# A nanobody against a zinc-binding protein, one candidate at a time

The target is a zinc-binding protein from Methanomassiliicoccales, and the binder is a nanobody, with each chain numbered sequentially from its first residue.

Target sequence: MRKGVIVCGANGERGVMLERAIEKFGPRNTGKMLQFSICTVATSPIMISMSGVDMNDLIAINGCRNRCCDRILEKAGMKVARSVVLDDATDRKIGPCQFTSDWDFPDIKEDEILAFLKLMEDALK

Starting nanobody sequence: EVQLVESGGGLVQPGGSLRLSCTASGMKYGILAMGWYRQAPGNQRELAATINSDGRTVYADSVKGRFTISRDKNTVYLQMNSLKPEDTAVYYCHLLGPDRYNIPHLYWGQGTQVTVSS

Structure prediction before any mutation:
């Protein structure tokens, strides 16, 4: 049974980092998981349950220590089996989760993205 | 590109039956679920029935016991029995299928009219 992964829709630098990780995560783990935006939990939870993922083994990918994915899943009556937070992948202060029209974040390093990806892949084990 | 071709709609008297079918093509990464939503004039589109690749089904309460969904490979069928005027709607085939990033998407057919009237 594939695992269901719920991904935060973070803004700003955090959003860019999540997007880069998710773009690598999916193709590397074909057949092991399906990825859903946090919005799907709120608007169309039937898409998750009918996808065939293990509803008892949902993985939350949070963009910050507010853990929006964890909190929204709990409010929807869904169990969070494992939880990952972007901030645990690096000691660098990542920018705030804020809407921006500027997508240029030169401080993002590939090793941070790969470290976050490793946390995400460890959660699949 | 994913395409859904629907058939089987029409006009029927109350108490009658219809069988809808929908054939999917263009899926590169498989089918997670297929089914039917319906939309009556002035209403929002609502789920009627869906079936996933494991054979699990979900029905709207308003159609339970009267509608039966089934699937054969890329084709989904909706057997609608004991039809009521309240079942009058455009019925839309839907398909849930993942993309290359393992992200599921929902696809829609063009719709087929079902009219239940004396």
């Amino acid at each position: 049974m594939r695992k269901g992964v719920i991904v935060c829709g973070a803004n700003g630098e955090r959003g860019v980092m999540l997007e880069r990780a998710i773009e690598k995560f999916g193709p590397r783990n074909t057949g092991k998981m399906l990825q859903f935006s946090i919005c799907t939990v709120a608007t169309s939870p039937i898409m998750i349950s009918m996808s065939g993922v293990d509803m008892n083994d949902l993985i939350a990918i949070n963009g910050c220590r507010n853990r929006c994915c964890d909190r929204i899943l709990e409010k929807a009556g869904m169990k969070v089996a494992r939880s990952v937070v972007l901030d645990d992948a690096t000691d660098r202060k990542i920018g705030p989760c804020q809407f921006t029209s500027d997508w240029d974040f030169p401080d993002i390093k590939e090793d941070e993205i790969l470290a976050f990806l490793k946390l995400m892949e460890d959660a699949l084990k | 590109e994913v395409q859904l071709v629907e058939s089987g709609g029409g006009l029927v008297q109350p108490g009658g039956s219809l069988r809808l079918s929908c054939t999917a093509s263009g899926m590169k990464y498989g089918i997670l679920a297929m089914g039917w939503y319906r939309q009556a004039p002035g209403n929002q589109r609502e789920l009627a029935a869906t079936i996933n690749s494991d054979g699990r089904t979900v029905y709207a309460d308003s159609v339970k016991g009267r509608f039966t969904i089934s699937r054969d490979k890329n084709t989904v069928y909706l057997q609608m029995n004991s039809l009521k005027p309240e079942d009058t709607a455009v019925y839309y085939c839907h398909l849930l299928g993942p993309d290359r990033y393992n992200i599921p998407h929902l696809y829609w057919g063009q719709g087929t009219q079902v009219t239940v009237s004396s």

All structures here are models, and whether a mutation helps, hurts or leaves binding unchanged is likewise a computed judgment, not a laboratory measurement.

## L96I and Y101N

Both mutations sit in the nanobody's CDR3, and together they are predicted to be deleterious, so the starting design remains the parent. In the parent, L96 packs against M47 and S51 of the target, while Y101 lies against E23 and P27 and forms a backbone hydrogen bond to Q35. I96 keeps only M47. N101 keeps the backbone bond but loses both packing contacts, probably because its side chain is smaller and has no aromatic ring. The two losses cannot be weighed separately.

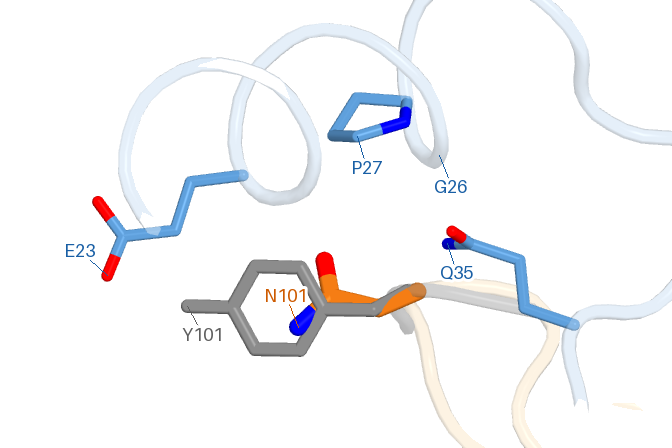
Close-up of Y101N with target residues E23, G26, P27 and Q35; the old side chain is gray, the new one orange and the target blue. Here and below, any dashes link polar atoms that lie close in one sampled model; the text counts only contacts that most of the models share.

## N52Y and N102I

N52Y changes CDR2 and N102I changes CDR3; the pair is predicted to destabilize the complex strongly, and the parent stands. N52's side chain hydrogen-bonds to the backbone of target M50 and also packs on that residue. N102's side chain bonds to the backbone of G26, its own backbone pairs with Q35, and it packs on M33 and L34. The model finds no reliable placement for the double mutant, so there are no new contacts to read. One plausible factor is that isoleucine's side chain cannot hydrogen-bond as asparagine's does.

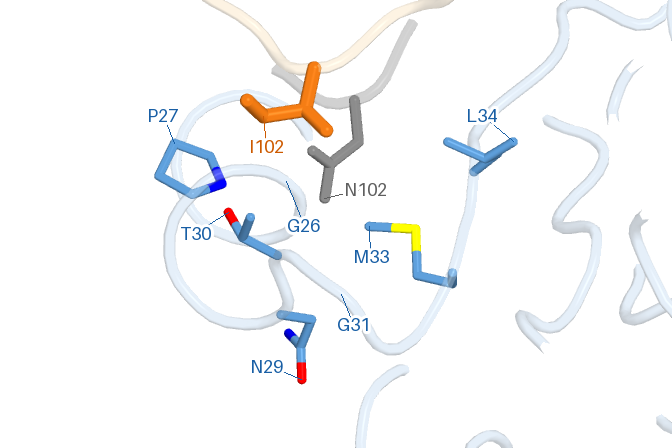
Close-up of N102I with target residues G26, P27, N29, T30, G31, M33 and L34.

## T50R and I103L

Here T50R alters CDR2 and I103L alters CDR3. Predicted binding is far weaker, and the parent is kept. T50 is a small residue resting on target M50, whereas I103 makes only marginal contact with Q35. Again the model does not settle on a trustworthy pose. Arginine is much larger than threonine and charged, which may suit the space beside M50 poorly, but this candidate alone cannot separate the two mutations.

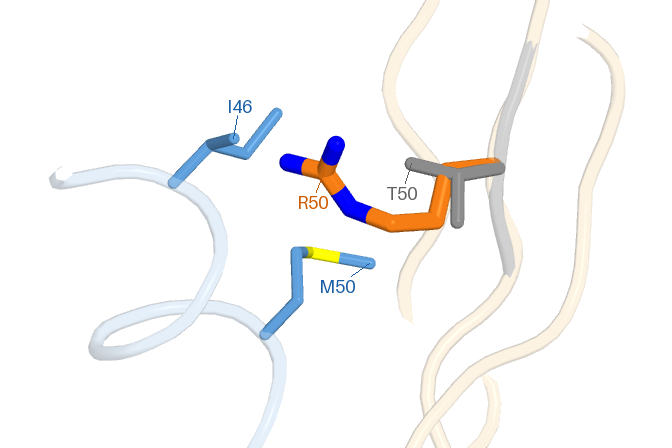
Close-up of T50R, laid onto the parent's pose, with target residues I46 and M50.

## Y101R and P104V

Both mutations fall in CDR3, and together they are predicted to stabilize the complex by a large margin. This candidate becomes the new parent. R101 gives up tyrosine's packing on E23 and P27 but forms salt bridges with E19 and E23, as opposite charges allow, and it keeps the backbone bond to Q35. V104 still packs on L34 and F36, as P104 did, and adds backbone pairing with Q35. Elsewhere, Y37 and T50 now pack on M47, and R56 hydrogen-bonds to S49, while N102 loses its bond to G26. The gain belongs to the pair; nothing here divides it.

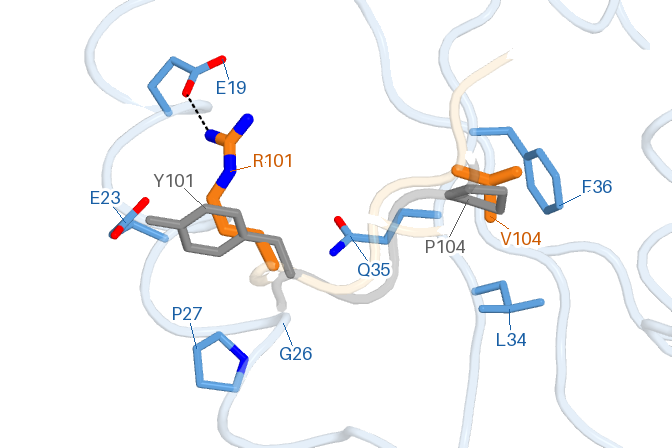
Close-up of Y101R and P104V with target residues E19, E23, G26, P27, L34, Q35 and F36.

## H94I and I103L

This candidate carries two CDR3 mutations, H94I and I103L, and is predicted to be neutral; the parent is unchanged. I94 packs on target M47 just as H94 does. L103 keeps I103's contact with Q35 and adds F36. Both replacements keep the contacts they inherit, which fits the flat result. It also bears on the earlier T50R candidate: since I103L is tolerated here, T50R is the likelier source of that loss, although the two tests used different parents.

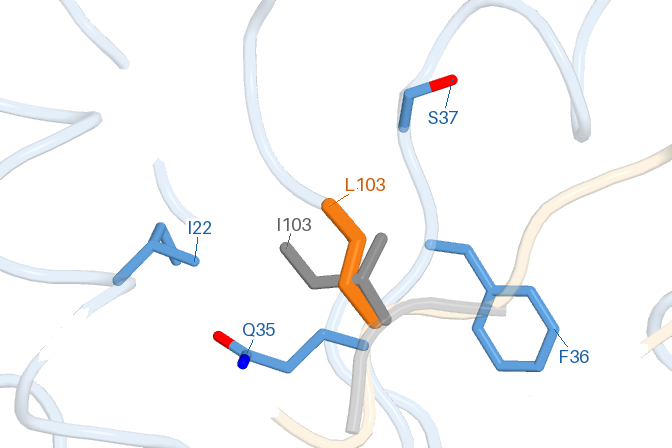
Close-up of I103L with target residues I22, Q35, F36 and S37.

## R56P and R100Y

R56P is in CDR2 and R100Y in CDR3. The combination is predicted to be strongly deleterious, so it is not carried forward. In the parent, R56 hydrogen-bonds to S49 and packs on M50, and R100 forms a salt bridge with E23. P56 has no lasting contact with the target, as might be expected of a short side chain that cannot make arginine's hydrogen bonds. Y100 replaces the salt bridge with a hydrogen bond to E23. T50 and N52 also lose packing, on M47 and M50 respectively.

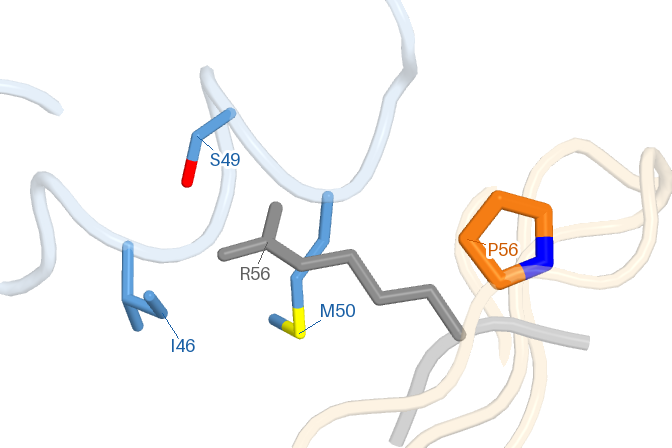
Close-up of R56P with target residues I46, S49 and M50.

## A33I and V58M

A33I, in CDR1, and V58M, in CDR2, are predicted to make binding much weaker, leaving the parent in place. I33 actually gains packing on M47 and M50, where A33 makes only slight contact with M50. M58, however, trades V58's packing on M50 for packing on I46. Around them, L32 loses S51, T50 loses M47 and R56 loses its bond to S49. The added bulk may disturb these neighbors, so that new contacts come at the expense of established ones.

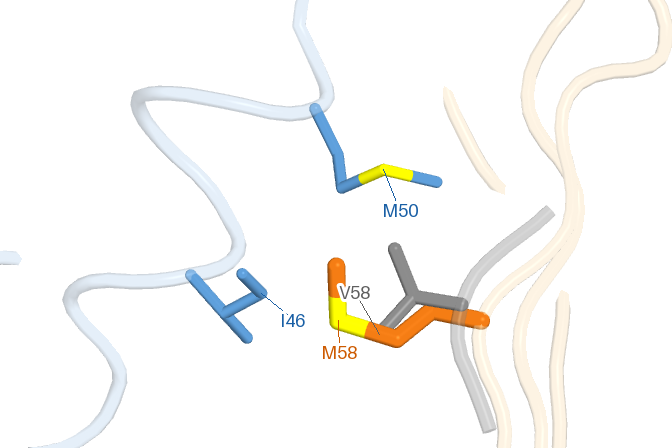
Close-up of V58M with target residues I46 and M50.

## I51M and R100K

With I51M in CDR2 and R100K in CDR3, predicted binding is about the same, and the parent stays. I51 makes only glancing contact with target M50, and so does M51. The more instructive change is at position 100: lysine keeps the positive charge, yet the salt bridge with E23 disappears. As the pair is neutral overall, that salt bridge probably contributes little to the prediction.

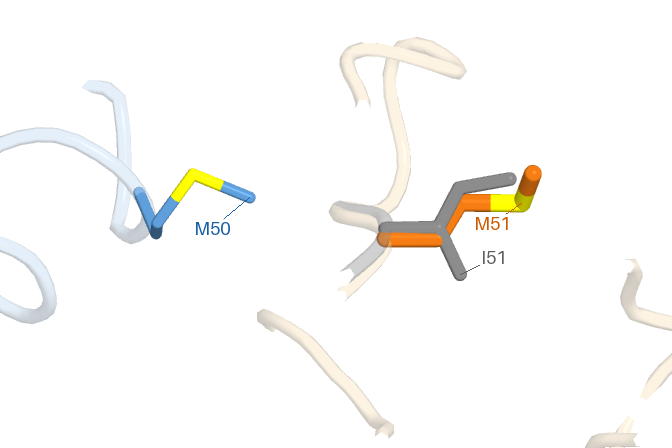
Close-up of I51M with target residue M50.

## N52L and R56Y

Both of these mutations are in CDR2, and the pair is predicted to be severely destabilizing; the parent remains. Two polar contacts are at stake: N52's side-chain bond to the backbone of M50, and R56's bond to S49. Both parent residues also pack on M50. The model gives no dependable pose for the mutant. Leucine cannot replace asparagine's hydrogen bond, which may be part of the problem, but the share due to R56Y is unknown.

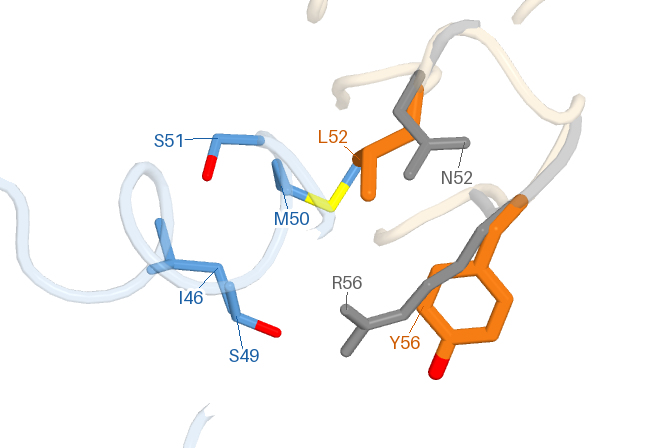
Close-up of R56Y and N52L, laid onto the parent's pose, with target residues I46, S49, M50 and S51.

## L32R and R101G

L32R falls in CDR1 and R101G in CDR3. Together they are predicted to be highly deleterious, and the parent is retained. R32 still packs on L34 and S51, as L32 does, but now sits near the target's R2, where like charges should repel. G101 has no side chain with which to keep the salt bridges to E19 and E23, and the backbone bond to Q35 is lost as well. Either change could plausibly hurt.

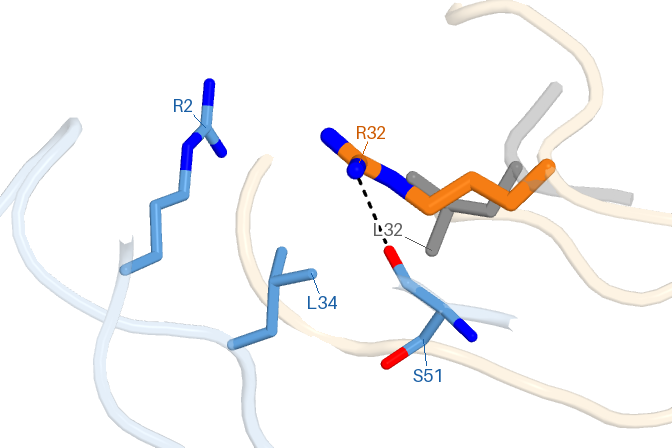
Close-up of L32R with target residues R2, L34 and S51.

## L32Y and L96T

L32Y, in CDR1, and L96T, in CDR3, are predicted to weaken binding greatly, so the parent carries on. Y32 keeps L32's packing on L34 and S51. T96 still packs on M47 and exchanges packing on S51 for a hydrogen bond. Nearby, R56 loses its bond to S49, and L106 shifts its packing from M47 to T40. Both mutations make a greasy position more polar, which may matter, but the direct contacts alone do not explain so large a drop.

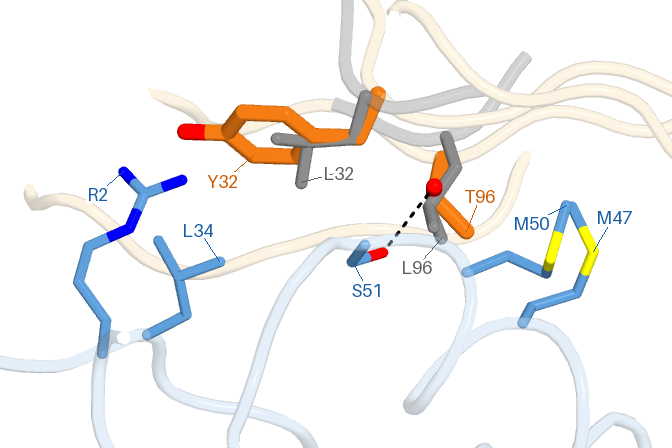
Close-up of L32Y and L96T with target residues R2, L34, M47, M50 and S51.

## N52D and V104N

This candidate joins N52D in CDR2 to V104N in CDR3. The complex is predicted to be much less stable, and the parent is kept. D52 loses both the hydrogen bond to M50's backbone and the packing on M50. N104 keeps the backbone pairing with Q35, extends it to S37 and adds a side-chain bond to Q35's backbone, but drops its packing on L34. The whole pose shifts, and L32 loses both its contacts. Replacing greasy valine with polar asparagine may contribute, since extra hydrogen bonds do not rescue the candidate.

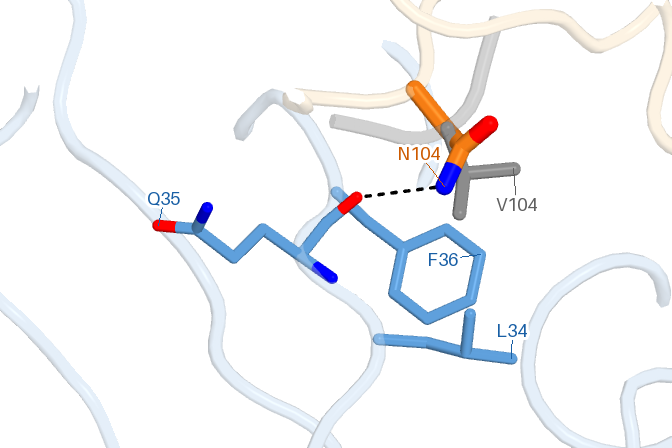
Close-up of V104N with target residues L34, Q35 and F36.

## K28I and N102G

K28I lies in CDR1 and N102G in CDR3; the pair is predicted to be deleterious, and the parent does not change. Neither K28 nor I28 has a steady contact with the target, so attention falls on position 102. There, glycine removes the side chain that bonds to M33's backbone, and the backbone pairing with Q35 goes too. R101 also loses its backbone bond to Q35. N102G is therefore the likelier cause, though not an isolated one.

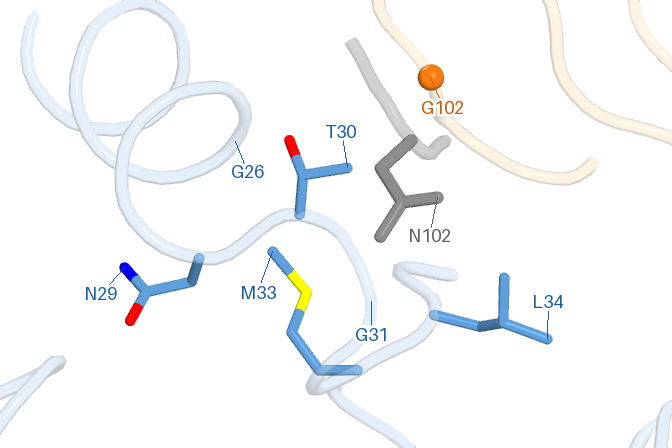
Close-up of N102G with target residues G26, N29, T30, G31, M33 and L34.

## R100E and R101Y

These neighboring CDR3 mutations are predicted to be beneficial together, and the candidate becomes the new parent. E100 abandons R100's salt bridge with E23 and only grazes P27. Y101 gives up the salt bridges to E19 and E23 but packs on E23 and P27, while keeping the backbone bond to Q35. This restores the starting residue at 101, now alongside V104. Tyrosine's aromatic ring may suit P27 well, yet the contacts do not show why losing so much charge pairing helps, or what R100E adds.

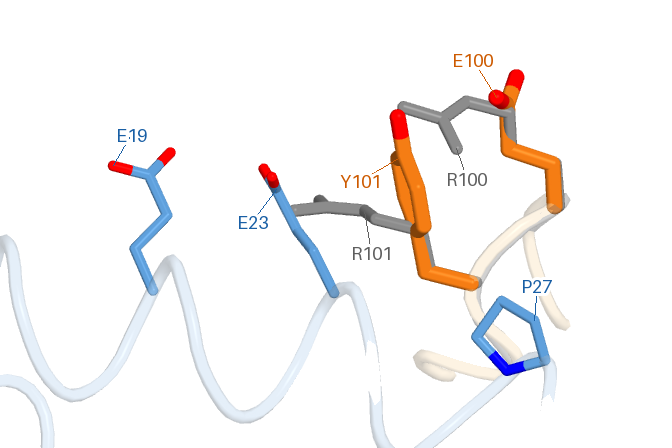
Close-up of R101Y and R100E with target residues E19, E23 and P27.

## L32I and V104I

L32I changes CDR1 and V104I changes CDR3. Predicted binding is far weaker, and the parent holds. I32 keeps S51 but loses L34. I104 retains V104's packing on L34 and F36 and its pairing with Q35, and even adds packing on Q35. Elsewhere, L96 loses S51 and Y101 loses P27. Both substitutions are greasy for greasy, so the side chain's shape may matter here, but the size of the drop is not explained by these contacts.

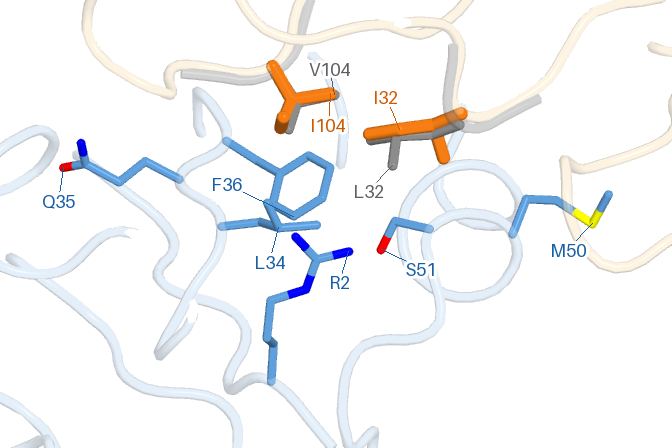
Close-up of V104I and L32I with target residues R2, L34, Q35, F36, M50 and S51.

## L96F and N102G

Both mutations are in CDR3, and they are predicted to be deleterious in combination; the parent stays. F96 reaches more of the target than L96, packing on M50 as well as M47 and S51. G102 keeps the backbone pairing with Q35 but loses the side-chain bond to M33's backbone and the packing on G26. Y37 and R56 lose their contacts with M47 and S49. The missing asparagine side chain may outweigh phenylalanine's wider packing.

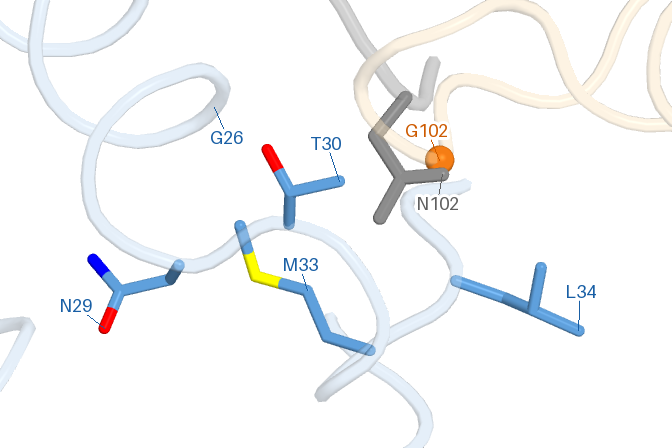
Close-up of N102G with target residues G26, N29, T30, M33 and L34.

## The final design

The best design overall is the R100E and R101Y candidate. Compared with the start, it differs only by R100E and P104V, and its predicted binding is far stronger.

Final nanobody sequence: EVQLVESGGGLVQPGGSLRLSCTASGMKYGILAMGWYRQAPGNQRELAATINSDGRTVYADSVKGRFTISRDKNTVYLQMNSLKPEDTAVYYCHLLGPDEYNIVHLYWGQGTQVTVSS

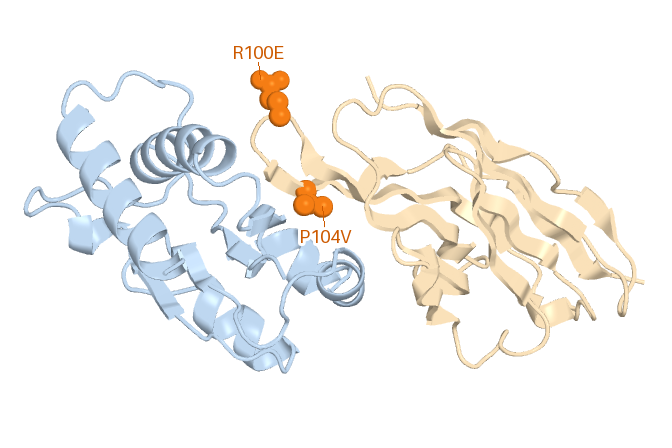
The whole final complex, with the target pale blue, the binder pale orange and the side chains that differ from the start as orange spheres.

## What this target wants from a binder

The predictions favor a greasy center with polar contacts around it. Against the target's M47, S51 and L34, leucine is preferred at binder positions 32 and 96: every replacement tried there sits in a losing candidate, though always with a partner mutation. At 104, valine is the best residue seen, packing on L34 and F36 and pairing with Q35; asparagine and isoleucine both appear in poorer candidates.

Beside M50, the predictions favor a small residue at 50, valine at 58 and asparagine at 52, whose side chain bonds to M50's backbone. Arginine at 56 adds a bond to S49. Asparagine at 102 has the most consistent support among the polar positions, since glycine loses twice with different partners and isoleucine loses once.

At 101, both arginine and tyrosine appear in improved designs, with tyrosine in the final one, while asparagine and glycine appear in losing ones. A salt bridge from position 100 to E23 seems dispensable. Positions 51, 94 and 103 tolerate the similar greasy replacements tried.

What to avoid, on these predictions, is bulk or charge at 50, positive charge at 32 near the target's R2, and loss of the side chains at 52 and 102. Nor should contacts simply be counted: several candidates gain some and are still predicted to bind worse. Because mutations were tested in pairs, each of these preferences is best checked with single mutations.